Shaping a minibinder against a bacterial response regulator

The surface covered by the binder lay on the CheY-like receiver domain of a bacterial response regulator. It consisted of one helix face, largely nonpolar, together with a neighbouring proline-containing loop and a few charged residues at the edge.

Target sequence: MVNLNECFLPLSNLPEVSMESVATKQILIIEDEANLRTVVQTCLETLAGWDVVQASSGQEGLLVAERERPDAILLDVMMPGMDGITFLQKMLANPELQAIPVIFLTAKVELTEPRKFLRLGVRGAIAKPFNPLTLHYQVATTLGWDSELG

Starting binder, 64 residues: MKREFEEEDEELAEEFEEVEEKLSGSDYSSWLPRFLRKLFDEMRRENSPRLRRLLRRLVEAFLR

Here is the predicted structure of the unmutated complex.
Amino acid sequence: MVNLNECFLPLSNLPEVSMESVATKQILIIEDEANLRTVVQTCLETLAGWDVVQASSGQEGLLVAERERPDAILLDVMMPGMDGITFLQKMLANPELQAIPVIFLTAKVELTEPRKFLRLGVRGAIAKPFNPLTLHYQVATTLGWDSELG
Amino acid sequence: MKREFEEEDEELAEEFEEVEEKLSGSDYSSWLPRFLRKLFDEMRRENSPRLRRLLRRLVEAFLR
């Protein structure tokens, strides 16, 4: 079990200024816990300048992705109803969505291993609990967006 | 500007307590309230404008 206190690293080390606030990326967060969605959205918007849209289930997430065509999806694979594999299969079956990169949010250490997801097009995985203050760095590094953070 | 700064901190502290009260009655993981409390304490300790802006936006999002 992960020690939650160790996941809250010193906050004083946050970057102070982004000198290059460029075109906004749009992120879809798919997560059934409303308070976590709120924290993720607020932190990504405030710290990275990204636009964030929410979905509370995999089924809603597919509808929102089709409507919004986000630049990336953060998907909680432990949600009730639709598992992450099923979600990815439905995205790959849809030509309008198949190119959108997906990053898993998972409490399972085994799911952070890329070999299990390479055939499904998953770009990476981020362990829960994660530090919302640095989440945007993890996302950008995973997707090759390093210039978006300054 | 310093005087406005101090008044905003007092209002933020009051609103933050309201958020904590709301979260005590919600179905969520236990790490989130601890994260928010640490964020608030760090904002006050470091007097960080960036953390203050983030905390203000979090409080507004929860209180709407």

The binder's third helix laid L54, L58 and F62 along the target helix, from L47 to N35. Its second helix and the preceding loop brought W31, F35 and L39 against the target loop around P129, P132 and L133. Each step introduced mutations into the best binder so far, the current lead. All structures and changes in binding described here were computed, not measured.

Carrying S29E/R34K/F62Q, the binder was predicted to interact far more weakly than the starting design. Binder F62 had rested against target N35, T38 and V39, whereas S29 only grazed the target and R34 made no stable contact. The variant could not be placed reliably. A polar glutamine at 62 was a plausible cause, though not an isolated one.

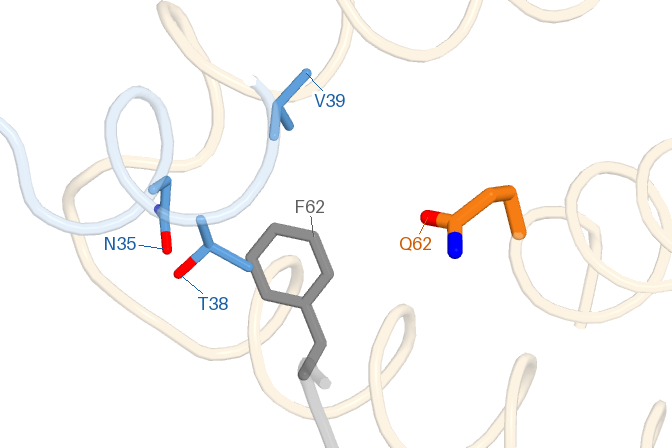
F62Q laid onto the earlier design's pose near target N35, T38 and V39, with the old side chain gray, the new one orange and target residues blue. Here and below, any dashes link polar atoms that lie close in one sampled model; a bond that most other predictions lack is treated as absent in the text.

The E42Q/A61G/F62Y variant was a weaker predicted binder than the current lead, again with an uncertain placement. Binder E42 had made no lasting contact, and A61 only brushed target T38 and T42. Glycine may have loosened the third helix, or the tyrosine hydroxyl may have fitted poorly beside target V39.

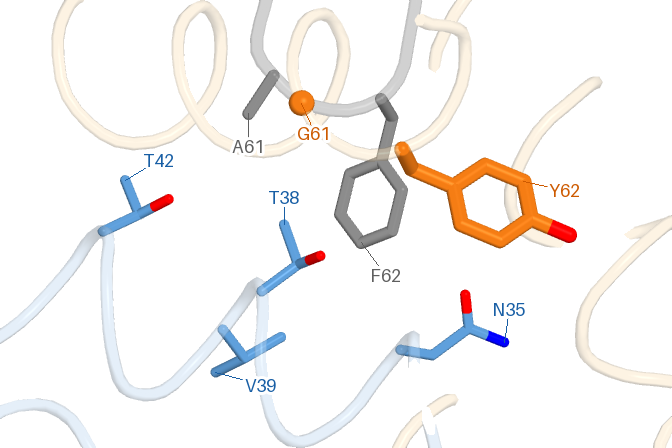
F62Y and A61G with target N35, T38, V39 and T42.

W31V/L58F yielded a looser binder in the prediction, with no dependable binding mode. Binder W31 had covered target L36, P129 and P132, and L58 had met target V39 and T42. Shrinking one contact residue and enlarging the other could each have spoiled the fit.

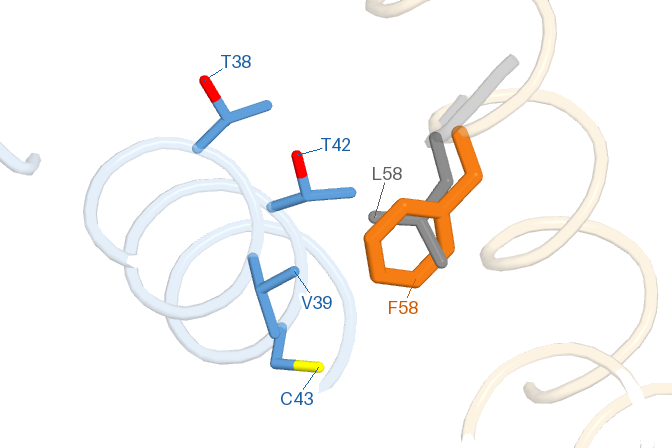
L58F with target T38, V39, T42 and C43.

With L32M/L54F included, the binder was expected to underperform the current lead. Binder L32 had touched target N35 and V39, while L54 nestled among target T42, C43, T46 and L47. The new complex was too uncertain to interpret, but a rigid ring may have been too large for the space at 54.

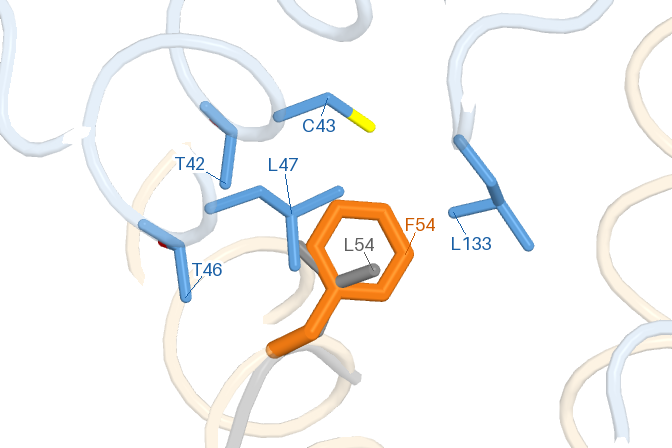
L54F laid onto the earlier design's pose near target T42, C43, T46, L47 and L133.

Carrying F62L, the binder formed a much stronger predicted interaction and became the current lead. Leucine met the same target residues as phenylalanine, N35, T38 and V39. Elsewhere, binder Y28 gained a hydrogen bond to target N35, while binder R50 and L54 lost packing against target L47 and T42, respectively. This lone mutation accounted for the gain, perhaps because a smaller nonpolar side chain let the helices settle together more comfortably.

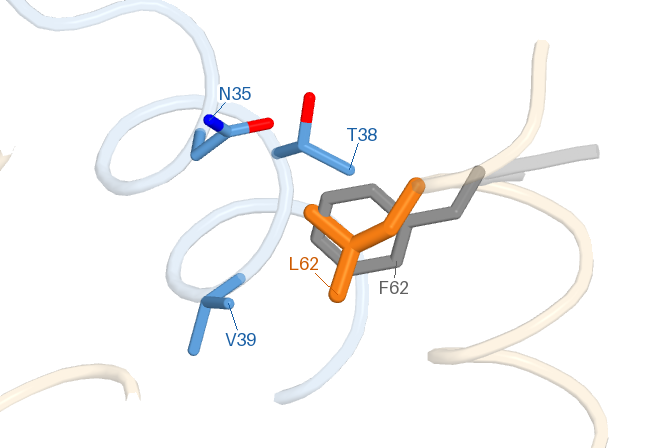
F62L with target N35, T38 and V39.

The E46S/A61M variant was predicted to be a far weaker binder than the current lead, and its position on the target was unresolved. Binder E46 had only skimmed target S12, and A61 target T38 and T42. Methionine may have needed more room than the helices left at 61, since a residue making little contact can still occupy a tight space.

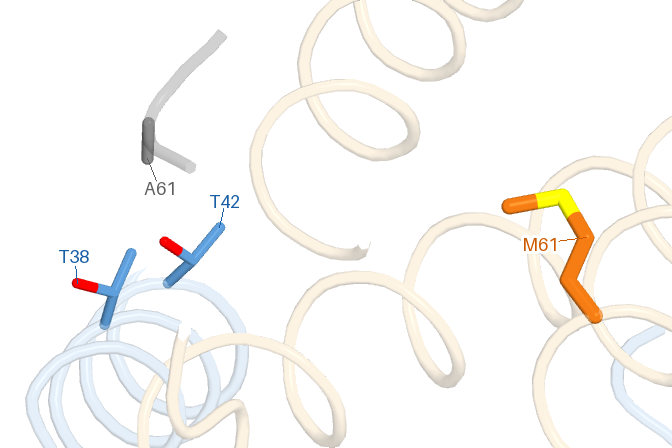
A61M laid onto the earlier design's pose near target T38 and T42.

D27L/L51Q/L62M yielded a much looser modelled binder. Binder M62 kept the partners of leucine, but L27 lost a faint contact with target E33, and Q51 gave up target L11 for a glancing touch on L133. Binder Y28 lost its hydrogen bond to target N35, and W31 and F35 loosened their hold on the target loop. A polar residue in the nonpolar setting of 51 may have contributed.

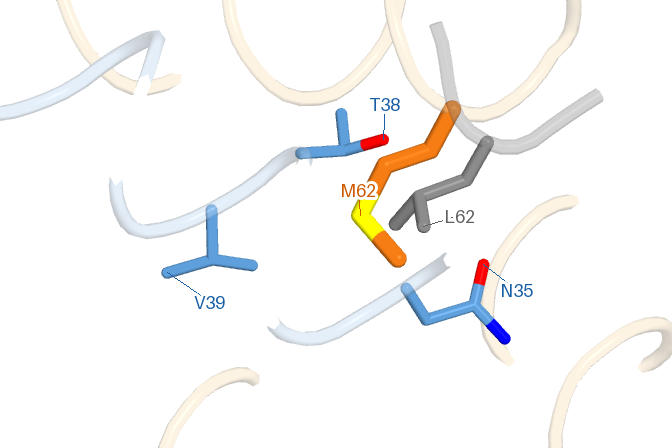
L62M with target N35, T38 and V39.

With L23H/R57L included, the binder was expected to fall far short of the current lead. Binder R57 had hydrogen-bonded to target T46, which leucine could not do, and L57 scarcely reached T42 and T46. Binder H23 formed a hydrogen bond to target N35, but Y28 lost its own. The new bond evidently did not offset the losses.

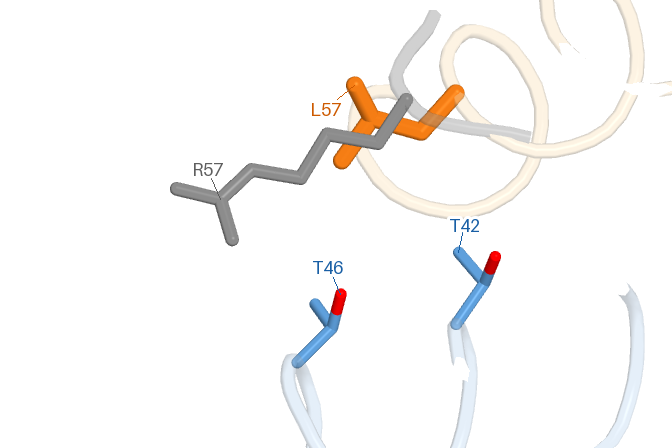
R57L with target T42 and T46.

Carrying L54Q/A61T, the binder had a far weaker predicted interaction and no trustworthy placement. Binder L54 had lain against target C43 and T46, where a partly buried amide would probably be costly. Threonine also added a branched side chain at 61, close to target T38 and T42, so either mutation could have been responsible.

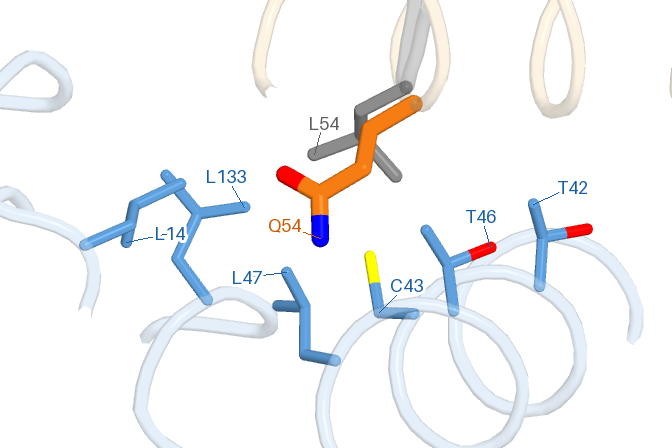
L54Q laid onto the earlier design's pose near target L14, T42, C43, T46, L47 and L133.

The F35Q/L39V variant was a stronger predicted binder and replaced the current lead. Binder F35 had contacted target F8, P132 and L133, whereas Q35 lay against P129 and P132. Binder V39 sat against target P132 and L133, improving on the marginal contacts of leucine. Binder W31 now reached target K128, binder L36 met target V39, and binder L51 met target L133, although Y28 left target N35. Together, the smaller side chains apparently allowed a closer approach to the target loop.

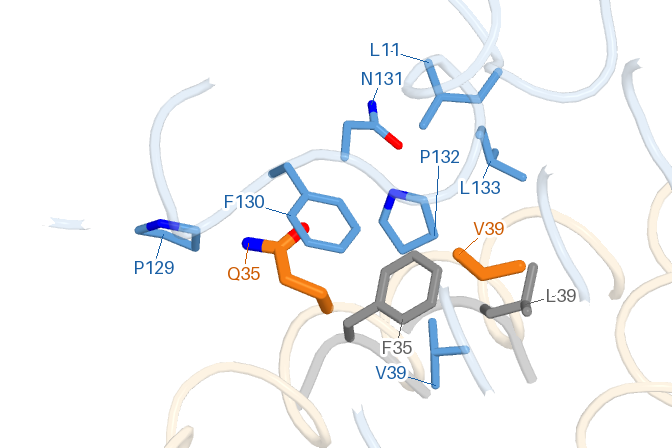
F35Q and L39V with target L11, V39 and the loop from P129 to L133.

L23M/S26A yielded a binder computed to be about equivalent to the current lead, and was not kept. Binder M23 leaned on target N35 as leucine had, and A26 gave up only a slight contact with target E33. The serine hydroxyl therefore seemed dispensable at this stage.

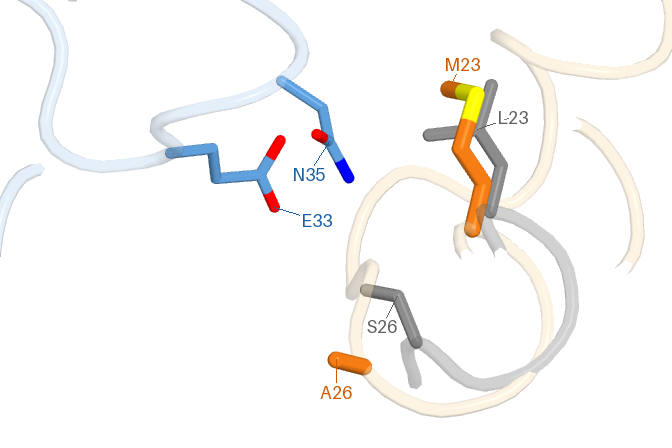
L23M and S26A with target E33 and N35.

With E21R/L32I/K38Q included, the binder was predicted to underperform the current lead. Binder positions 21 and 38 made no persistent contact before or after. Binder L32 had bridged target L36 and V39, but isoleucine reached only L36, and binder L36 also lost target V39. Poorer coverage of that valine was a likely explanation.

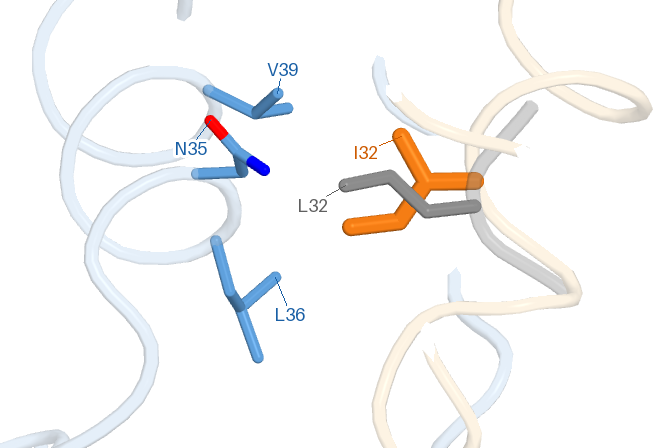
L32I with target N35, L36 and V39.

Carrying V19A/W31D/L32I, the binder formed a weaker modelled interaction than the current lead and shifted on the target. Binder W31 had spread across target L36, K128, P129 and F130, while aspartate merely grazed P129. Binder I32 traded target L36 for N35, and position 19 stayed out of contact. A new hydrogen bond from binder Q35 to the backbone of target F130 apparently did not compensate for the missing ring.

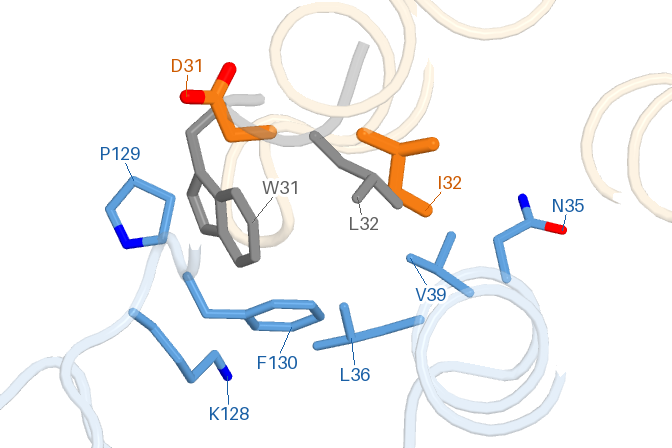
L32I and W31D with target N35, L36, V39, K128, P129 and F130.

The L23K/S29T variant was a much weaker predicted binder than the current lead. Binder S29 had hydrogen-bonded to target E33, but threonine hardly reached it, and binder L51 lost target L133. Binder K23 kept its contact with target N35 and added a hydrogen bond. These modest changes did not fully explain the size of the drop.

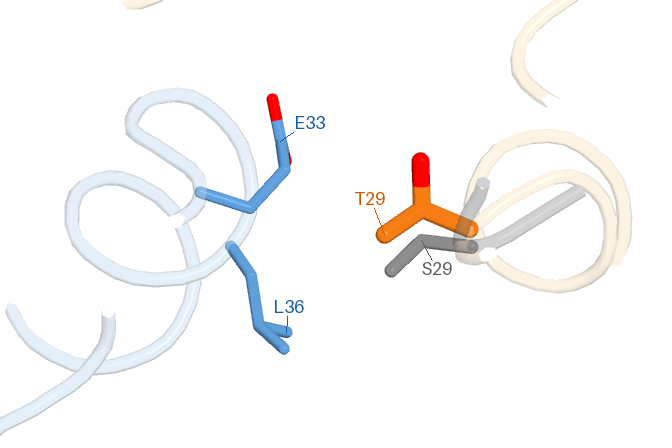
S29T with target E33 and L36.

D27P yielded a binder with about the same predicted strength as the current lead, which was retained. Aspartate had made no steady contact, and proline just brushed target E33. The binder loop thus appeared to tolerate a rigid residue here without benefiting from it.

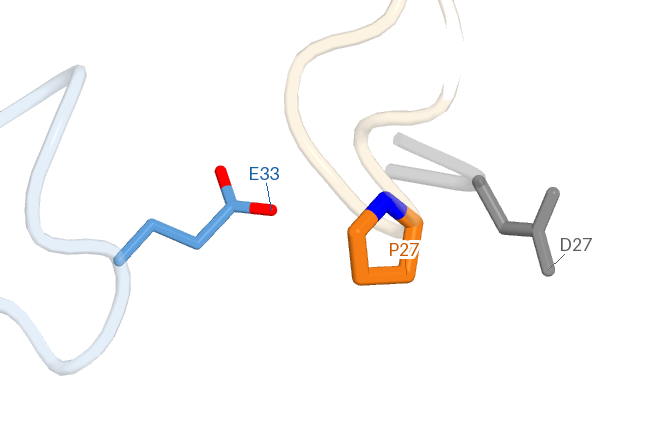
D27P with target E33.

With S29G/W31D included, the binder was expected to trail the current lead by a wide margin. Binder G29 lost the hydrogen bond to target E33, and D31 retained only target P129 from the broad footprint of tryptophan. Binder L51 again left target L133. The binder loop had probably lost both polar and nonpolar support, and glycine may have made it more mobile.

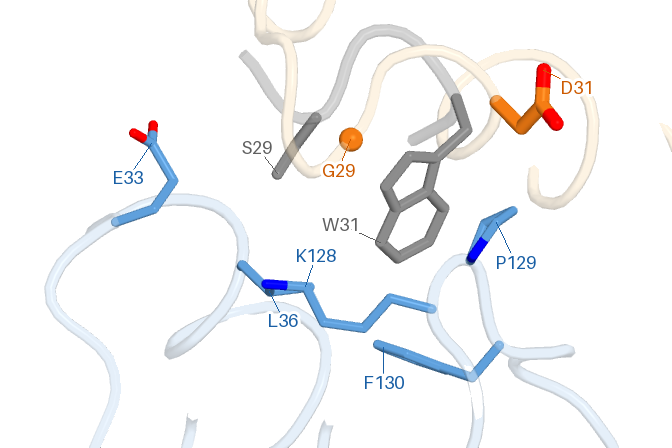
W31D and S29G with target E33, L36, K128, P129 and F130.

Carrying L36I/E42D, the binder had a weaker predicted interaction than the current lead. Binder I36 still met target V39, and D42 gained a faint contact with target L133. The contacts did not explain the result, although both replacements generally favor helices less than the original residues.

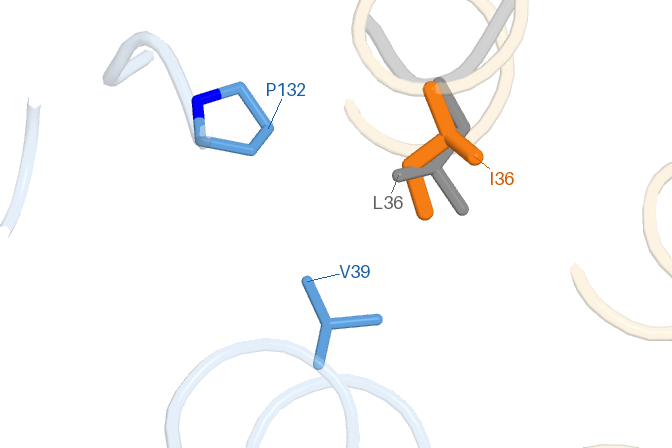
Binder L36I with target V39 and P132.

The D27P/R50I/L55M variant was a stronger predicted binder and became the current lead. Binder P27 now rested against target E33, while I50 only skirted target T46 and L47, much as arginine had skirted L47. Position 55 stayed out of contact. Binder Y28 gained hydrogen bonds to target E31 and K128 and a contact with target L36, although S29 lost its bond to target E33 and Q35 left target P129. Because D27P alone had been neutral, the gain seemed to require at least one of the other mutations, perhaps acting indirectly.

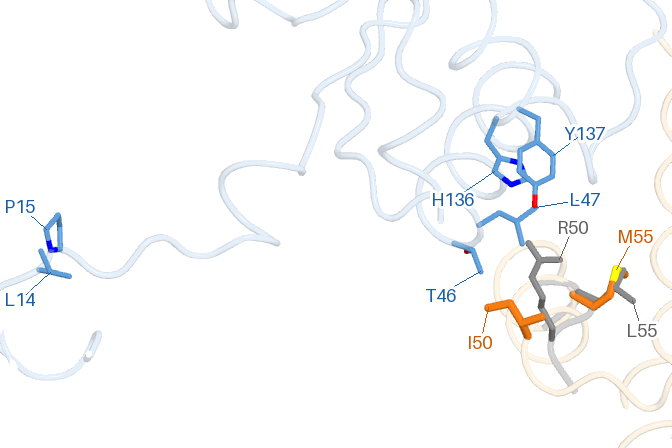
R50I and L55M with target L14, P15, T46, L47, H136 and Y137.

W31D/I50K yielded a looser predicted binder than the current lead. Binder D31 again kept only target P129, P27 left target E33, and Y28 lost target E31 and L36. Binder K50 hydrogen-bonded to the backbone of target L47, and S29 regained its bond to target E33, but these apparently could not replace the lost contacts.

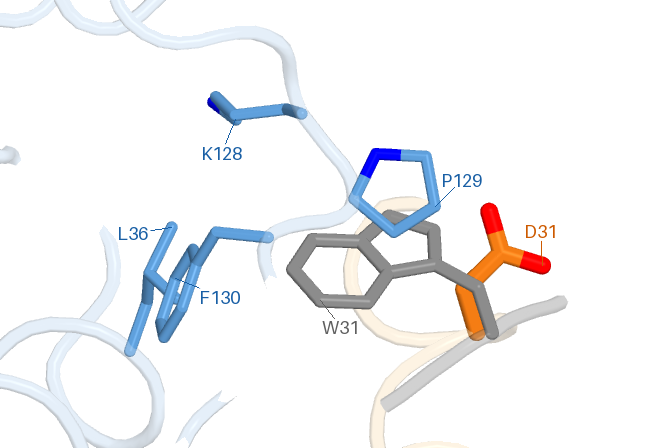
W31D with target L36, K128, P129 and F130.

The best design overall therefore carried D27P/F35Q/L39V/R50I/L55M/F62L. It was predicted to bind far better than the starting design, with a confidently modelled interface.

Final binder: MKREFEEEDEELAEEFEEVEEKLSGSPYSSWLPRQLRKVFDEMRRENSPILRRLMRRLVEALLR

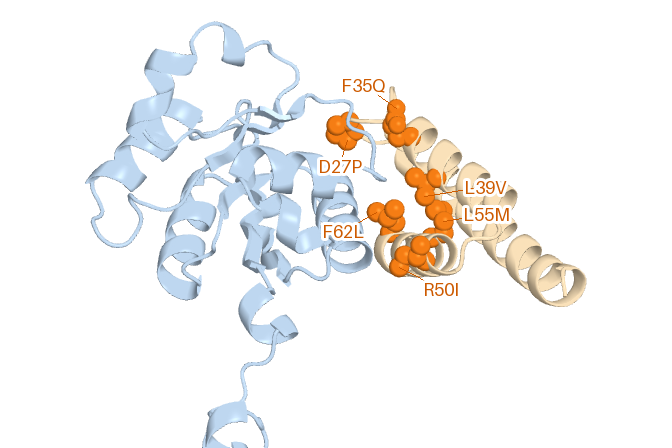
The final complex, with the target pale blue, the binder pale orange and side chains that differ from the start as orange spheres.

Against the target helix, the predictions favored medium-sized nonpolar side chains: binder L32, L36, L54, L58 and L62 covered the face from target N35 to L47, centred on V39. Leucine at 62 had the clearest support, having been tested alone. Against the target loop, they favored a broad aromatic ring at binder position 31, the compact pair Q35 and V39 near target P132, and L51 beside target L133. At the rim, the favored design placed hydrogen-bonding groups on binder Y28, facing target E31 and K128, and on R57, facing target T46.

The predictions disfavored variants with aromatic residues at binder positions 54, 58 or 62, glutamine at 51, 54 or 62, a small residue at 31, lysine or histidine at 23, or any tested replacement of A61. Most of these mutations came in combination, so their individual costs remained uncertain. Overall, the modelled target preferred closely fitted nonpolar contacts, and an added hydrogen bond did not make up for losing them.